How does a small helical binder grip a surface where modest apolar side chains, such as alanine, valine and proline, lie scattered among charged and polar ones? Burying the apolar groups is favorable, but each polar group covered along the way gives up water and needs a new partner. This site, a helical face bordered by β-strands, belongs to a stress-response A/B barrel domain-containing protein from Umbelopsis.

Target sequence: MTVVHVVLVKFKAEVGEAMKQELCNKVVSLKDVIPGIIKASAGKNFSDRSKGFEWGWVFEHTSKKDLDDYAVHPAHQEFVKLLGNYRTDILAFDYEI

Starting minibinder, 65 residues: SAEARRMRRLARERPVEFFEEGFFDAQEAIEEDSPRGRRIRAAYRRLMRSGSREDLPAFARALFP

Backbone model:
């Protein structure tokens, strides 16, 4: 069963747009180094119905096991550590297709 | 506490959610110059070395005792 992993984030007030775009580029680049990622995209919200969430990304993983392996993968861990310097809130939503 | 138990359960059952909910706390604690920080770093280093979700519960217990 393919797994869809959706993440939305809010950033600290002092974080500029260039840094937000760079973080999104970095998270998408994990597709190049972590096995089992079918698709990855990230972008800025343009809707006013998003409860203040500004940016997000969507990953498709080949299985729930691959999502769990992604979670503990060192490259993902380094990204999460970096992101933690900039974000205030995170929302995750996962489902199978 | 209930929060600590919840975070430890996430580590066993939902690794991706554990990191997304708990890592900000971990980020500060990993760098803490203290006995607590040393225990957390040891568990984190083991997790990073193995890359295995089997080491996640020990890290969670160190972070959320």
């Amino acid at each position: 069963m393919t797994v869809v992993h959706v993440v939305l984030v809010k950033f600290k007030a002092e974080v500029g747009e260039a840094m937000k775009q760079e973080l999104c580029n970095k998270v998408v680049s994990l597709k190049d180094v972590i096995p089992g990622i079918i698709k990855a995209s990230a972008g800025k919200n343009f809707s006013d119905r998003s409860k203040g969430f500004e940016w997000g990304w969507v990953f498709e993983h080949t299985s729930k096991k691959d999502l769990d392996d992604y979670a503990v993968h060192p490259a993902h861990q380094e990204f999460v550590k970096l992101l933690g310097n900039y974000r205030t809130d995170i929302l995750a939503f996962d489902y199978e297709i | 506490s209930a929060e600590a138990r919840r975070m430890r359960r996430l580590a066993r059952e939902r690794p991706v959610e554990f990191f997304e909910e708990g890592f900000f706390d971990a980020q500060e604690a990993i760098e803490e110059d203290s006995p607590r920080g040393r225990r957390i770093r040891a568990a984190y280093r083991r997790l990073m070395r193995s890359g295995s979700r089997e080491d996640l519960p020990a890290f969670a217990r160190a972070l959320f005792p």

All structures and binding effects here are computational predictions, with no experimental measurement behind them. Each step mutates the reference, meaning the best binder so far, and is judged against it. Mutated residues always belong to the binder.

## Step 1: Glu20 and Phe23

With Glu20 mutated to Gln and Phe23 to His, predicted binding is diminished. In the reference, Glu20 in helix 2 hydrogen-bonds to target His5 and the backbone of target Arg87, while Phe23 rests on target Val80 and Lys81. The variant has no reliable pose. Losing the charge or making the ring more polar could each be responsible.

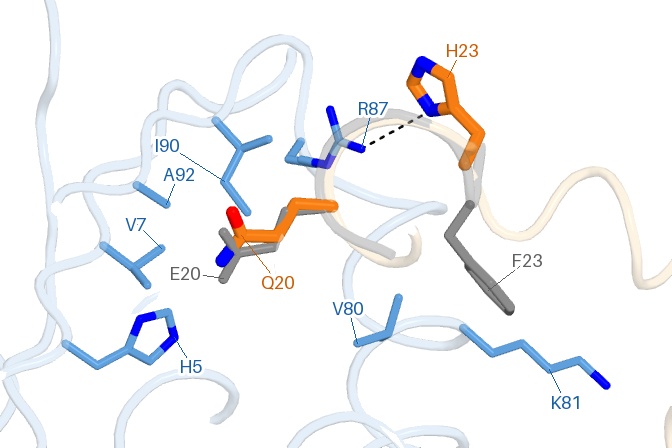
Glu20 to Gln and Phe23 to His near target His5, Val80, Lys81 and Arg87, with old side chains gray, new ones orange and target residues blue. Only one of the repeated predictions is pictured each time, with dashes for its possible hydrogen bonds; the description keeps to bonds found in a majority of the models.

## Step 2: Glu20 and Leu56

When Glu20 becomes Gln and Leu56 becomes Met, predicted affinity slips. Leu56, in helix 4, only grazes target Val72 in the reference, and the variant cannot be placed with confidence. Gln20 is common to this step and the last, which casts suspicion on it without isolating its effect.

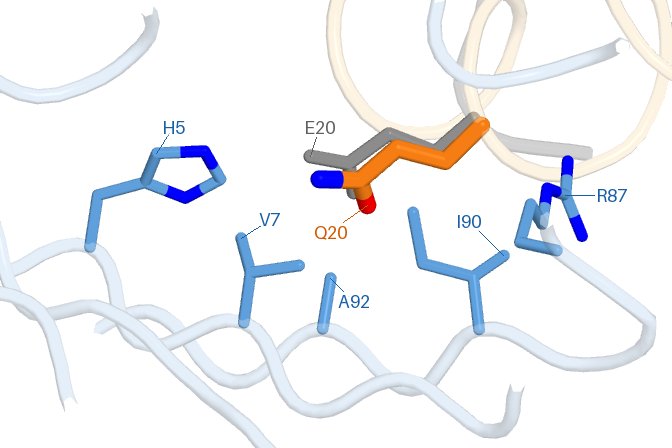
Glu20 to Gln, overlaid on the reference pose, near target His5, Arg87 and Ile90.

## Step 3: Phe19

The consequence of Phe19 to Val is greatly strengthened binding in the model. The phenyl ring, on helix 2, lies against target Ala71, Val72 and Gln77; valine meets Ala71 and Val80. Binder Glu20 now packs against and hydrogen-bonds to target His76, and binder Phe23 reaches target Gln77, although Phe23 and binder Gln27 stop packing on target Lys81.

A plausible reading is that the bulky ring props the helix away from the surface, and a compact apolar group lets its neighbors settle. Val19 enters the reference.

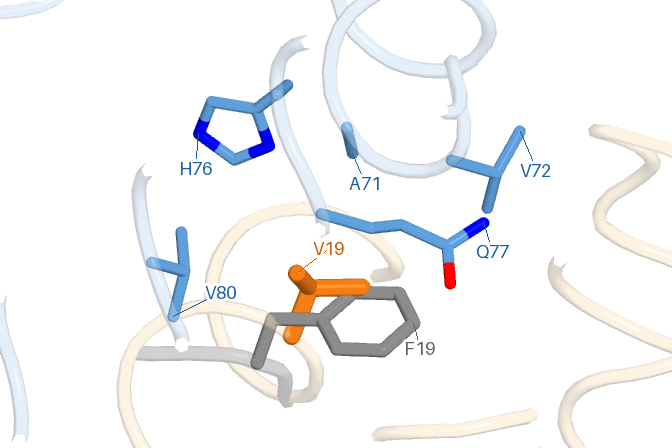
Phe19 to Val among target Ala71, Val72, His76, Gln77 and Val80.

## Step 4: Met48

Relative to the reference, Met48 to Leu is predicted to improve binding. Both side chains, on helix 3, cover target Pro74, Gln77 and Glu78, so the contacts alone do not explain the gain. Leucine has fewer rotatable bonds and may pay less entropy to occupy the same patch. Leu48 is carried forward.

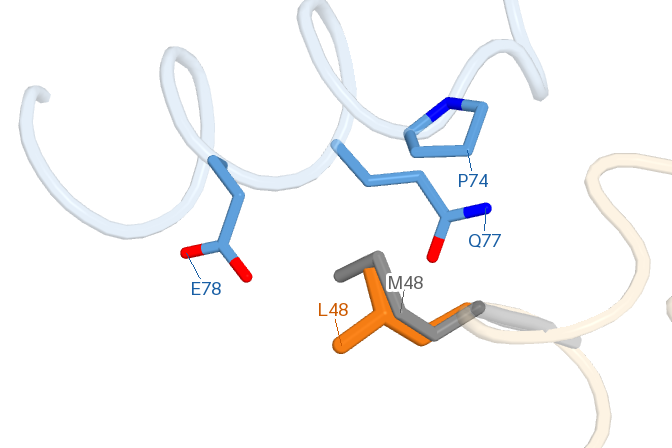
Met48 to Leu beside target Pro74, Gln77 and Glu78.

## Step 5: Arg14 and Phe23

Mutating Arg14 to Tyr and Phe23 to Val strongly destabilizes the modelled complex. In the reference, the loop residue Arg14 forms a salt bridge with target Asp94, and Phe23 covers target Gln77 and Val80. No dependable pose emerges for the variant. Tyrosine cannot replace the charge and valine offers less apolar surface, but we cannot divide the loss between them.

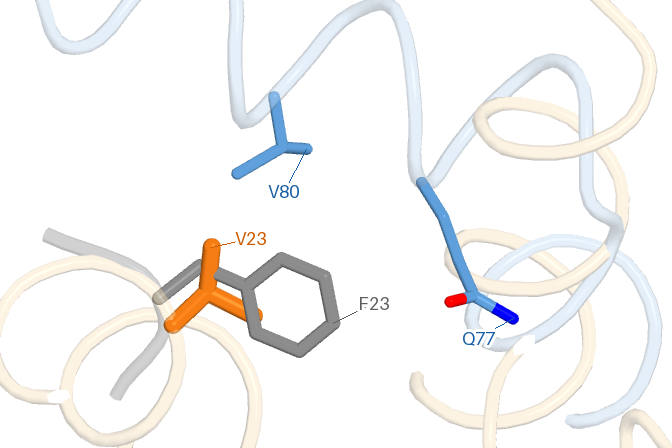
Phe23 to Val, overlaid on the reference pose, beside target Gln77 and Val80.

## Step 6: Tyr44 and Glu54

With Tyr44 mutated to Trp and Glu54 to Ala, predicted binding is enhanced. Tyr44, on helix 3, merely brushes target Gln77 and Lys81, whereas tryptophan hydrogen-bonds to Gln77 and packs against Lys81. An indole suits such a spot, offering an NH donor and a broad face for the lysine's methylene groups.

Position 54, in helix 4, makes no lasting target contact with either side chain, though alanine could favor the helix. The contacts point toward Trp44, but neither mutation is tested alone. Both join the reference.

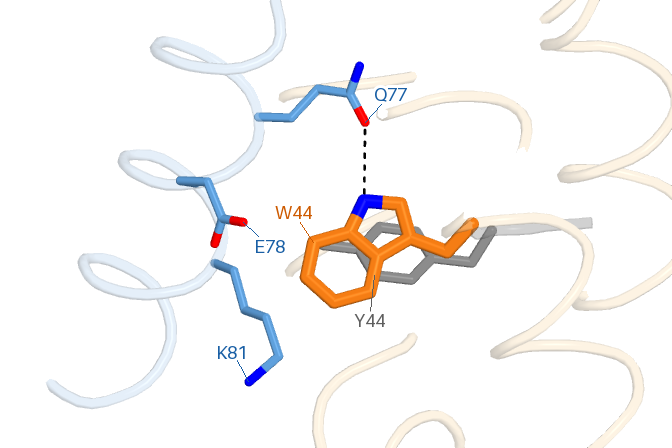
Tyr44 to Trp near target Gln77, Glu78 and Lys81.

## Step 7: Pro15

When Pro15 becomes Lys, the expected affinity falls steeply. Proline sits at the start of helix 2, against target Asp68. Lysine might in principle pair with that acid, yet the variant has no trustworthy pose. Proline's rigid ring may be needed to set the beginning of the helix.

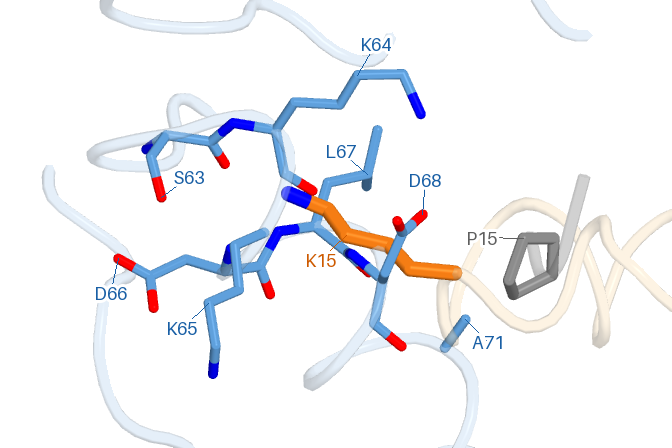
Pro15 to Lys, overlaid on the reference pose, near target Asp66, Leu67, Asp68 and Ala71.

## Step 8: Arg53

The predicted consequence of Arg53 to Tyr is much weaker binding. Arg53 reaches from helix 4 to form a salt bridge with target Asp68. The tyrosine variant's placement is uncertain, but a neutral ring cannot make that ion pair, and its loss is the likely cost.

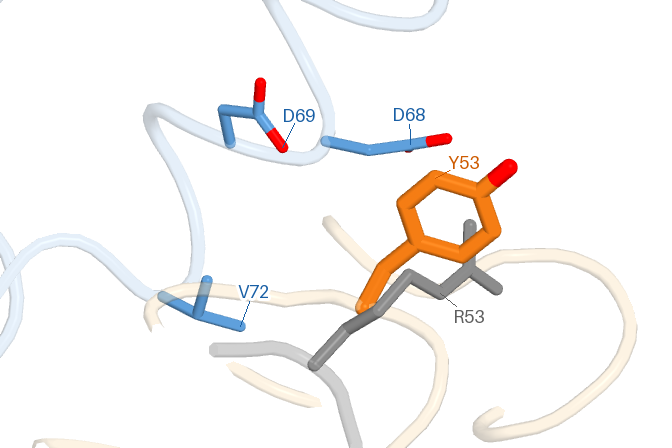
Arg53 to Tyr near target Asp68, Asp69 and Val72.

## Step 9: Val19

In the calculation, Val19 to Gln sharply reduces binding. Glutamine keeps valine's packing on target Ala71 and adds a hydrogen bond to its backbone, while binder Leu47 gains contact with target Val72. However, binder Phe23 loses target Gln77, and binder Leu48 loses target Glu78. The longer, polar side chain seems to disturb the surrounding fit by more than a hydrogen bond repays.

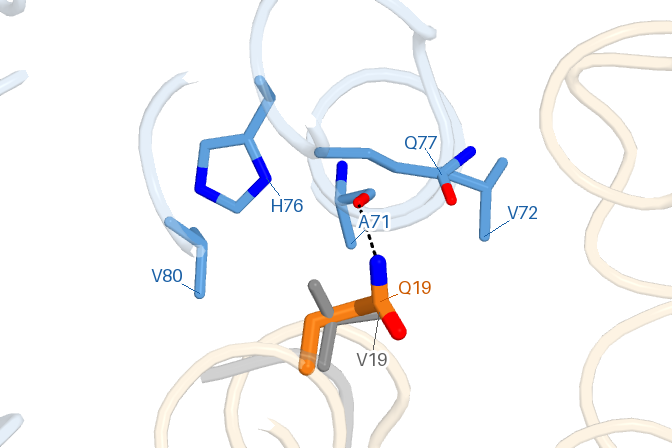
Val19 to Gln among target Ala71, Val72, His76, Gln77 and Val80.

## Step 10: Ser52

Ser52 to Tyr is predicted to destabilize the complex severely. Serine lies in the loop before helix 4, in only glancing contact with target Val72, and the variant yields no convincing pose. That faint contact explains little; perhaps the ring crowds the interface, or the loop depends on serine for its shape.

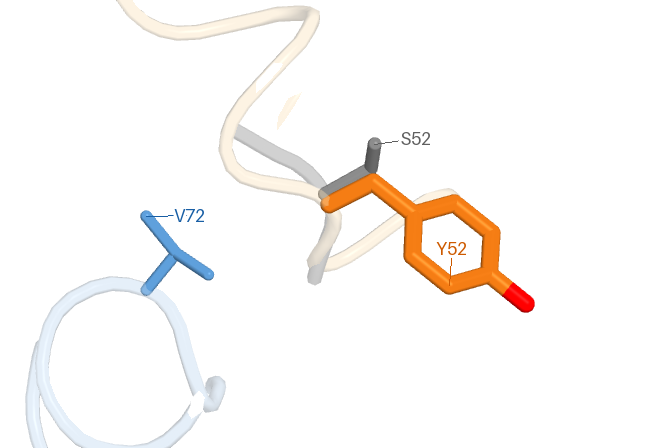
Ser52 to Tyr, overlaid on the reference pose, beside target Val72.

## Step 11: Glu20

With Glu20 mutated to Asp, computed binding is diminished. Aspartate keeps the hydrogen bond to the backbone of target Arg87 and packs on target Ile90, and binder Val19 touches target Val80. The hydrogen bonds to target His5 and His76 disappear, along with the packing on His76.

The charge is unchanged, so the missing methylene probably leaves the carboxylate short of the histidines. Taken with the Gln20 variants, this suggests that reach matters and charge may too.

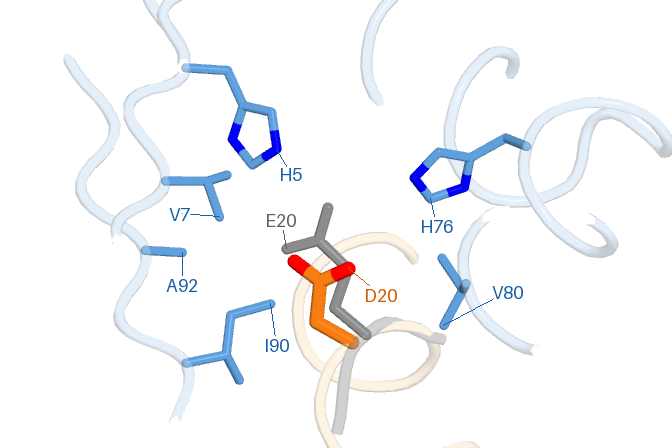
Glu20 to Asp near target His5, His76, Val80 and Ile90.

## Step 12: Leu56

When Leu56 becomes Thr, modelled affinity drops a long way. In the current reference, leucine packs against target Val72; with threonine, the pose is unresolved. A shorter, polar residue would cover valine poorly and could weaken helix 4. The earlier Met56 variant also carries Gln20, so it cannot tell us whether another apolar residue would serve.

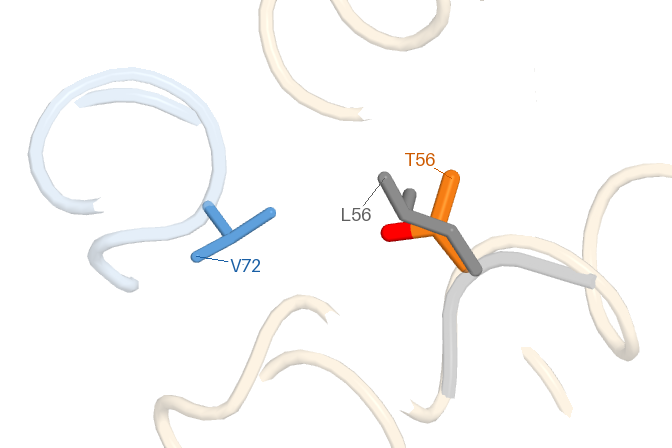
Leu56 to Thr, overlaid on the reference pose, beside target Val72.

## Step 13: Gln27

The consequence of Gln27 to Asn is essentially preserved binding, as predicted here. Both amides, on helix 2, hydrogen-bond to target Asn85 and the backbone of target Lys81. Their packing shifts from target Gly84 to Lys81, and binder Val19 picks up target Val80. Shortening appears tolerable because the polar partners stay within reach. The reference keeps Gln27.

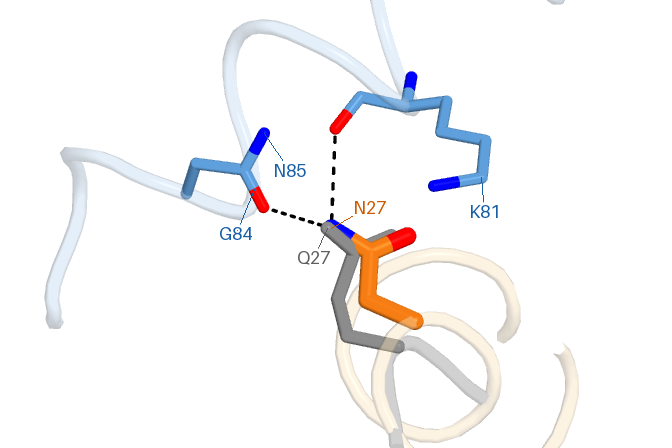
Gln27 to Asn beside target Lys81, Gly84 and Asn85.

## Step 14: Leu47

Compared with the reference, Leu47 to Val greatly reduces predicted binding. Leu47, on helix 3, packs against target Gln77 and shares a backbone hydrogen bond with it. Valine only skims target Val72 and Gln77, while binder Phe23 loses Gln77 and binder Leu48 loses target Glu78. Leucine's length and shape seem to support the whole patch, and β-branched valine is also less at home in a helix.

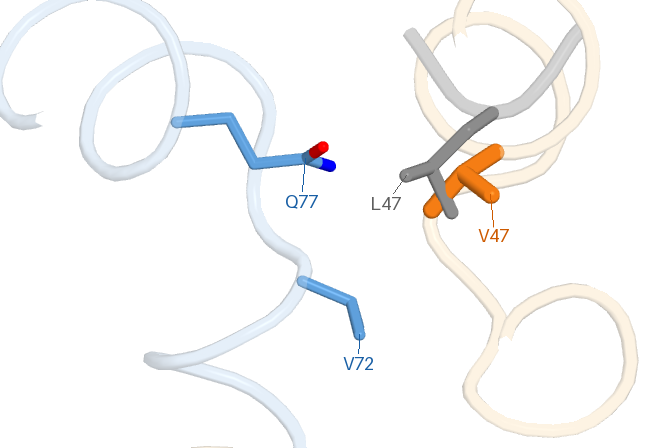
Leu47 to Val near target Val72 and Gln77.

## Step 15: Leu47

Leu47 to Tyr heavily destabilizes the computed complex. No pose is secure enough to show what replaces leucine's contacts with target Gln77. Since smaller and larger side chains both fare badly, we can infer a space fitted closely to leucine.

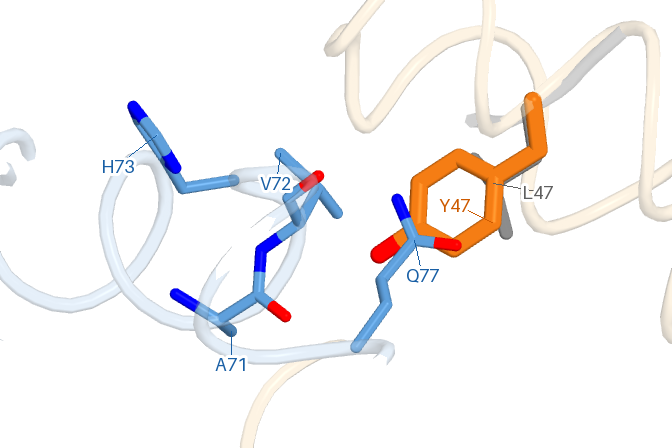
Leu47 to Tyr, overlaid on the reference pose, near target Ala71, Val72, His73 and Gln77.

## Step 16: Val19

With Val19 mutated to Thr, predicted binding is greatly diminished. Valine's packing on target Ala71 gives way to marginal contact with target Ala71, His76 and Val80, and binder Glu20 loses its hold on His76.

Threonine has nearly valine's shape, with a hydroxyl replacing a methyl, so polarity is the likely problem. Together, Phe, Gln and Thr suggest that this position needs to be both small and apolar.

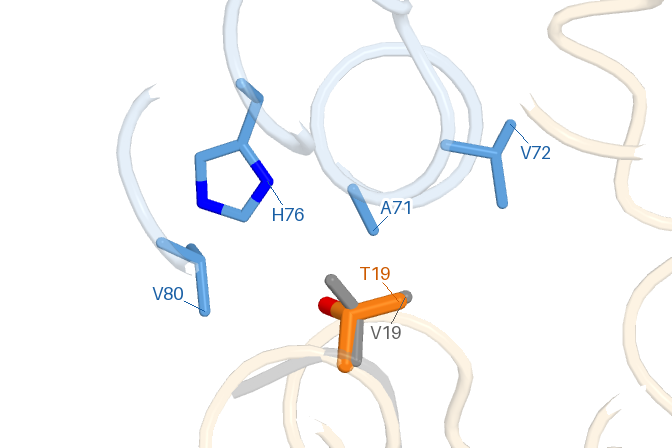
Val19 to Thr among target Ala71, Val72, His76 and Val80.

## Step 17: Glu31

When Glu31 becomes Asp, the expected affinity is about the same. Either acid, on helix 2, forms a salt bridge with target Lys81. Binder Gln27 loses its hydrogen bond to that lysine's backbone, while binder Val19 gains contact with target Val80. The flexible lysine can presumably follow a shorter acid more easily than the histidines facing position 20 can. Glu31 stays in the reference.

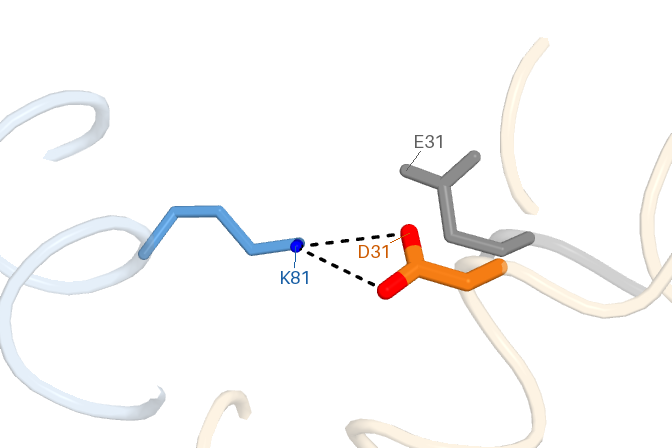
Glu31 to Asp beside target Lys81.

## Step 18: Gly51

The modelled consequence of Gly51 to Leu is much weaker binding. This glycine, in the loop after helix 3, lightly touches target Val72, Pro74 and Gln77. Leucine packs on Pro74, and binder Leu47 and Arg53 add packing on target Val72 and Asp68, respectively.

Elsewhere, binder Pro15, Phe23 and Trp44 lose their packing on target Asp68, Gln77 and Lys81, in that order. The added bulk may tilt the binder, or the loop may need a backbone conformation that favors glycine.

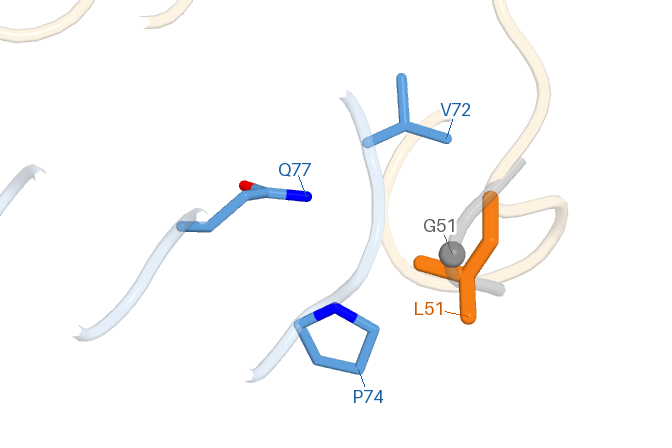
Gly51 to Leu near target Val72, Pro74 and Gln77.

## The resulting design

The best design overall is the reference from step 6, carrying Phe19 to Val, Tyr44 to Trp, Met48 to Leu and Glu54 to Ala. It is predicted to bind far better than the starting design, with a confidently modelled interface.

Final sequence: SAEARRMRRLARERPVEFVEEGFFDAQEAIEEDSPRGRRIRAAWRRLLRSGSRADLPAFARALFP

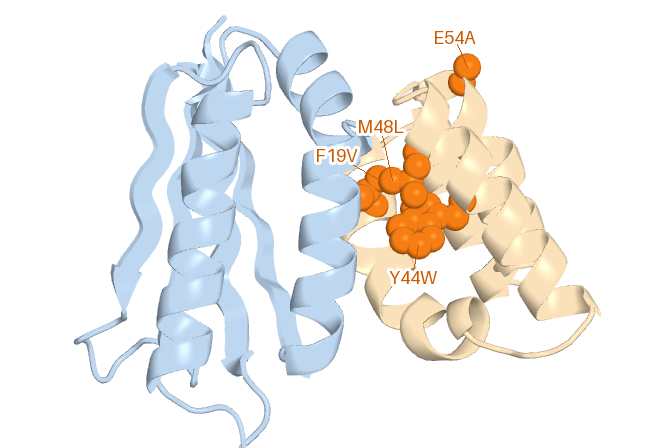
The whole final complex, with the target pale blue, the binder pale orange and side chains that differ from the start as orange spheres.

## What this target wants

The predictions favor closely fitted apolar side chains along the target's helical face. On the binder, this means a compact valine at 19 against target Ala71, and leucines at 47, 48 and 56 against target Gln77, the Pro74 patch and Val72, respectively. Binder Phe23 over target Gln77 and Val80, and Trp44 against Gln77 and Lys81, belong to the favored design, though both positions are varied only in double mutants.

Around this packing, the models favor polar groups that reach their partners: binder Glu20 for target His5, His76 and the Arg87 backbone, and binder Arg53 for target Asp68. Length matters less at binder positions 27 and 31, where either amide serves target Asn85 and either acid serves target Lys81.

The predictions argue against bulk or polarity at binder position 19, a shorter acid at 20, valine or tyrosine at 47, loss of the charge at 53, and threonine at 56. They also favor keeping Pro15 and avoiding large side chains in place of Gly51 and Ser52. Throughout, a new contact appears worthwhile only when the surrounding fit survives it.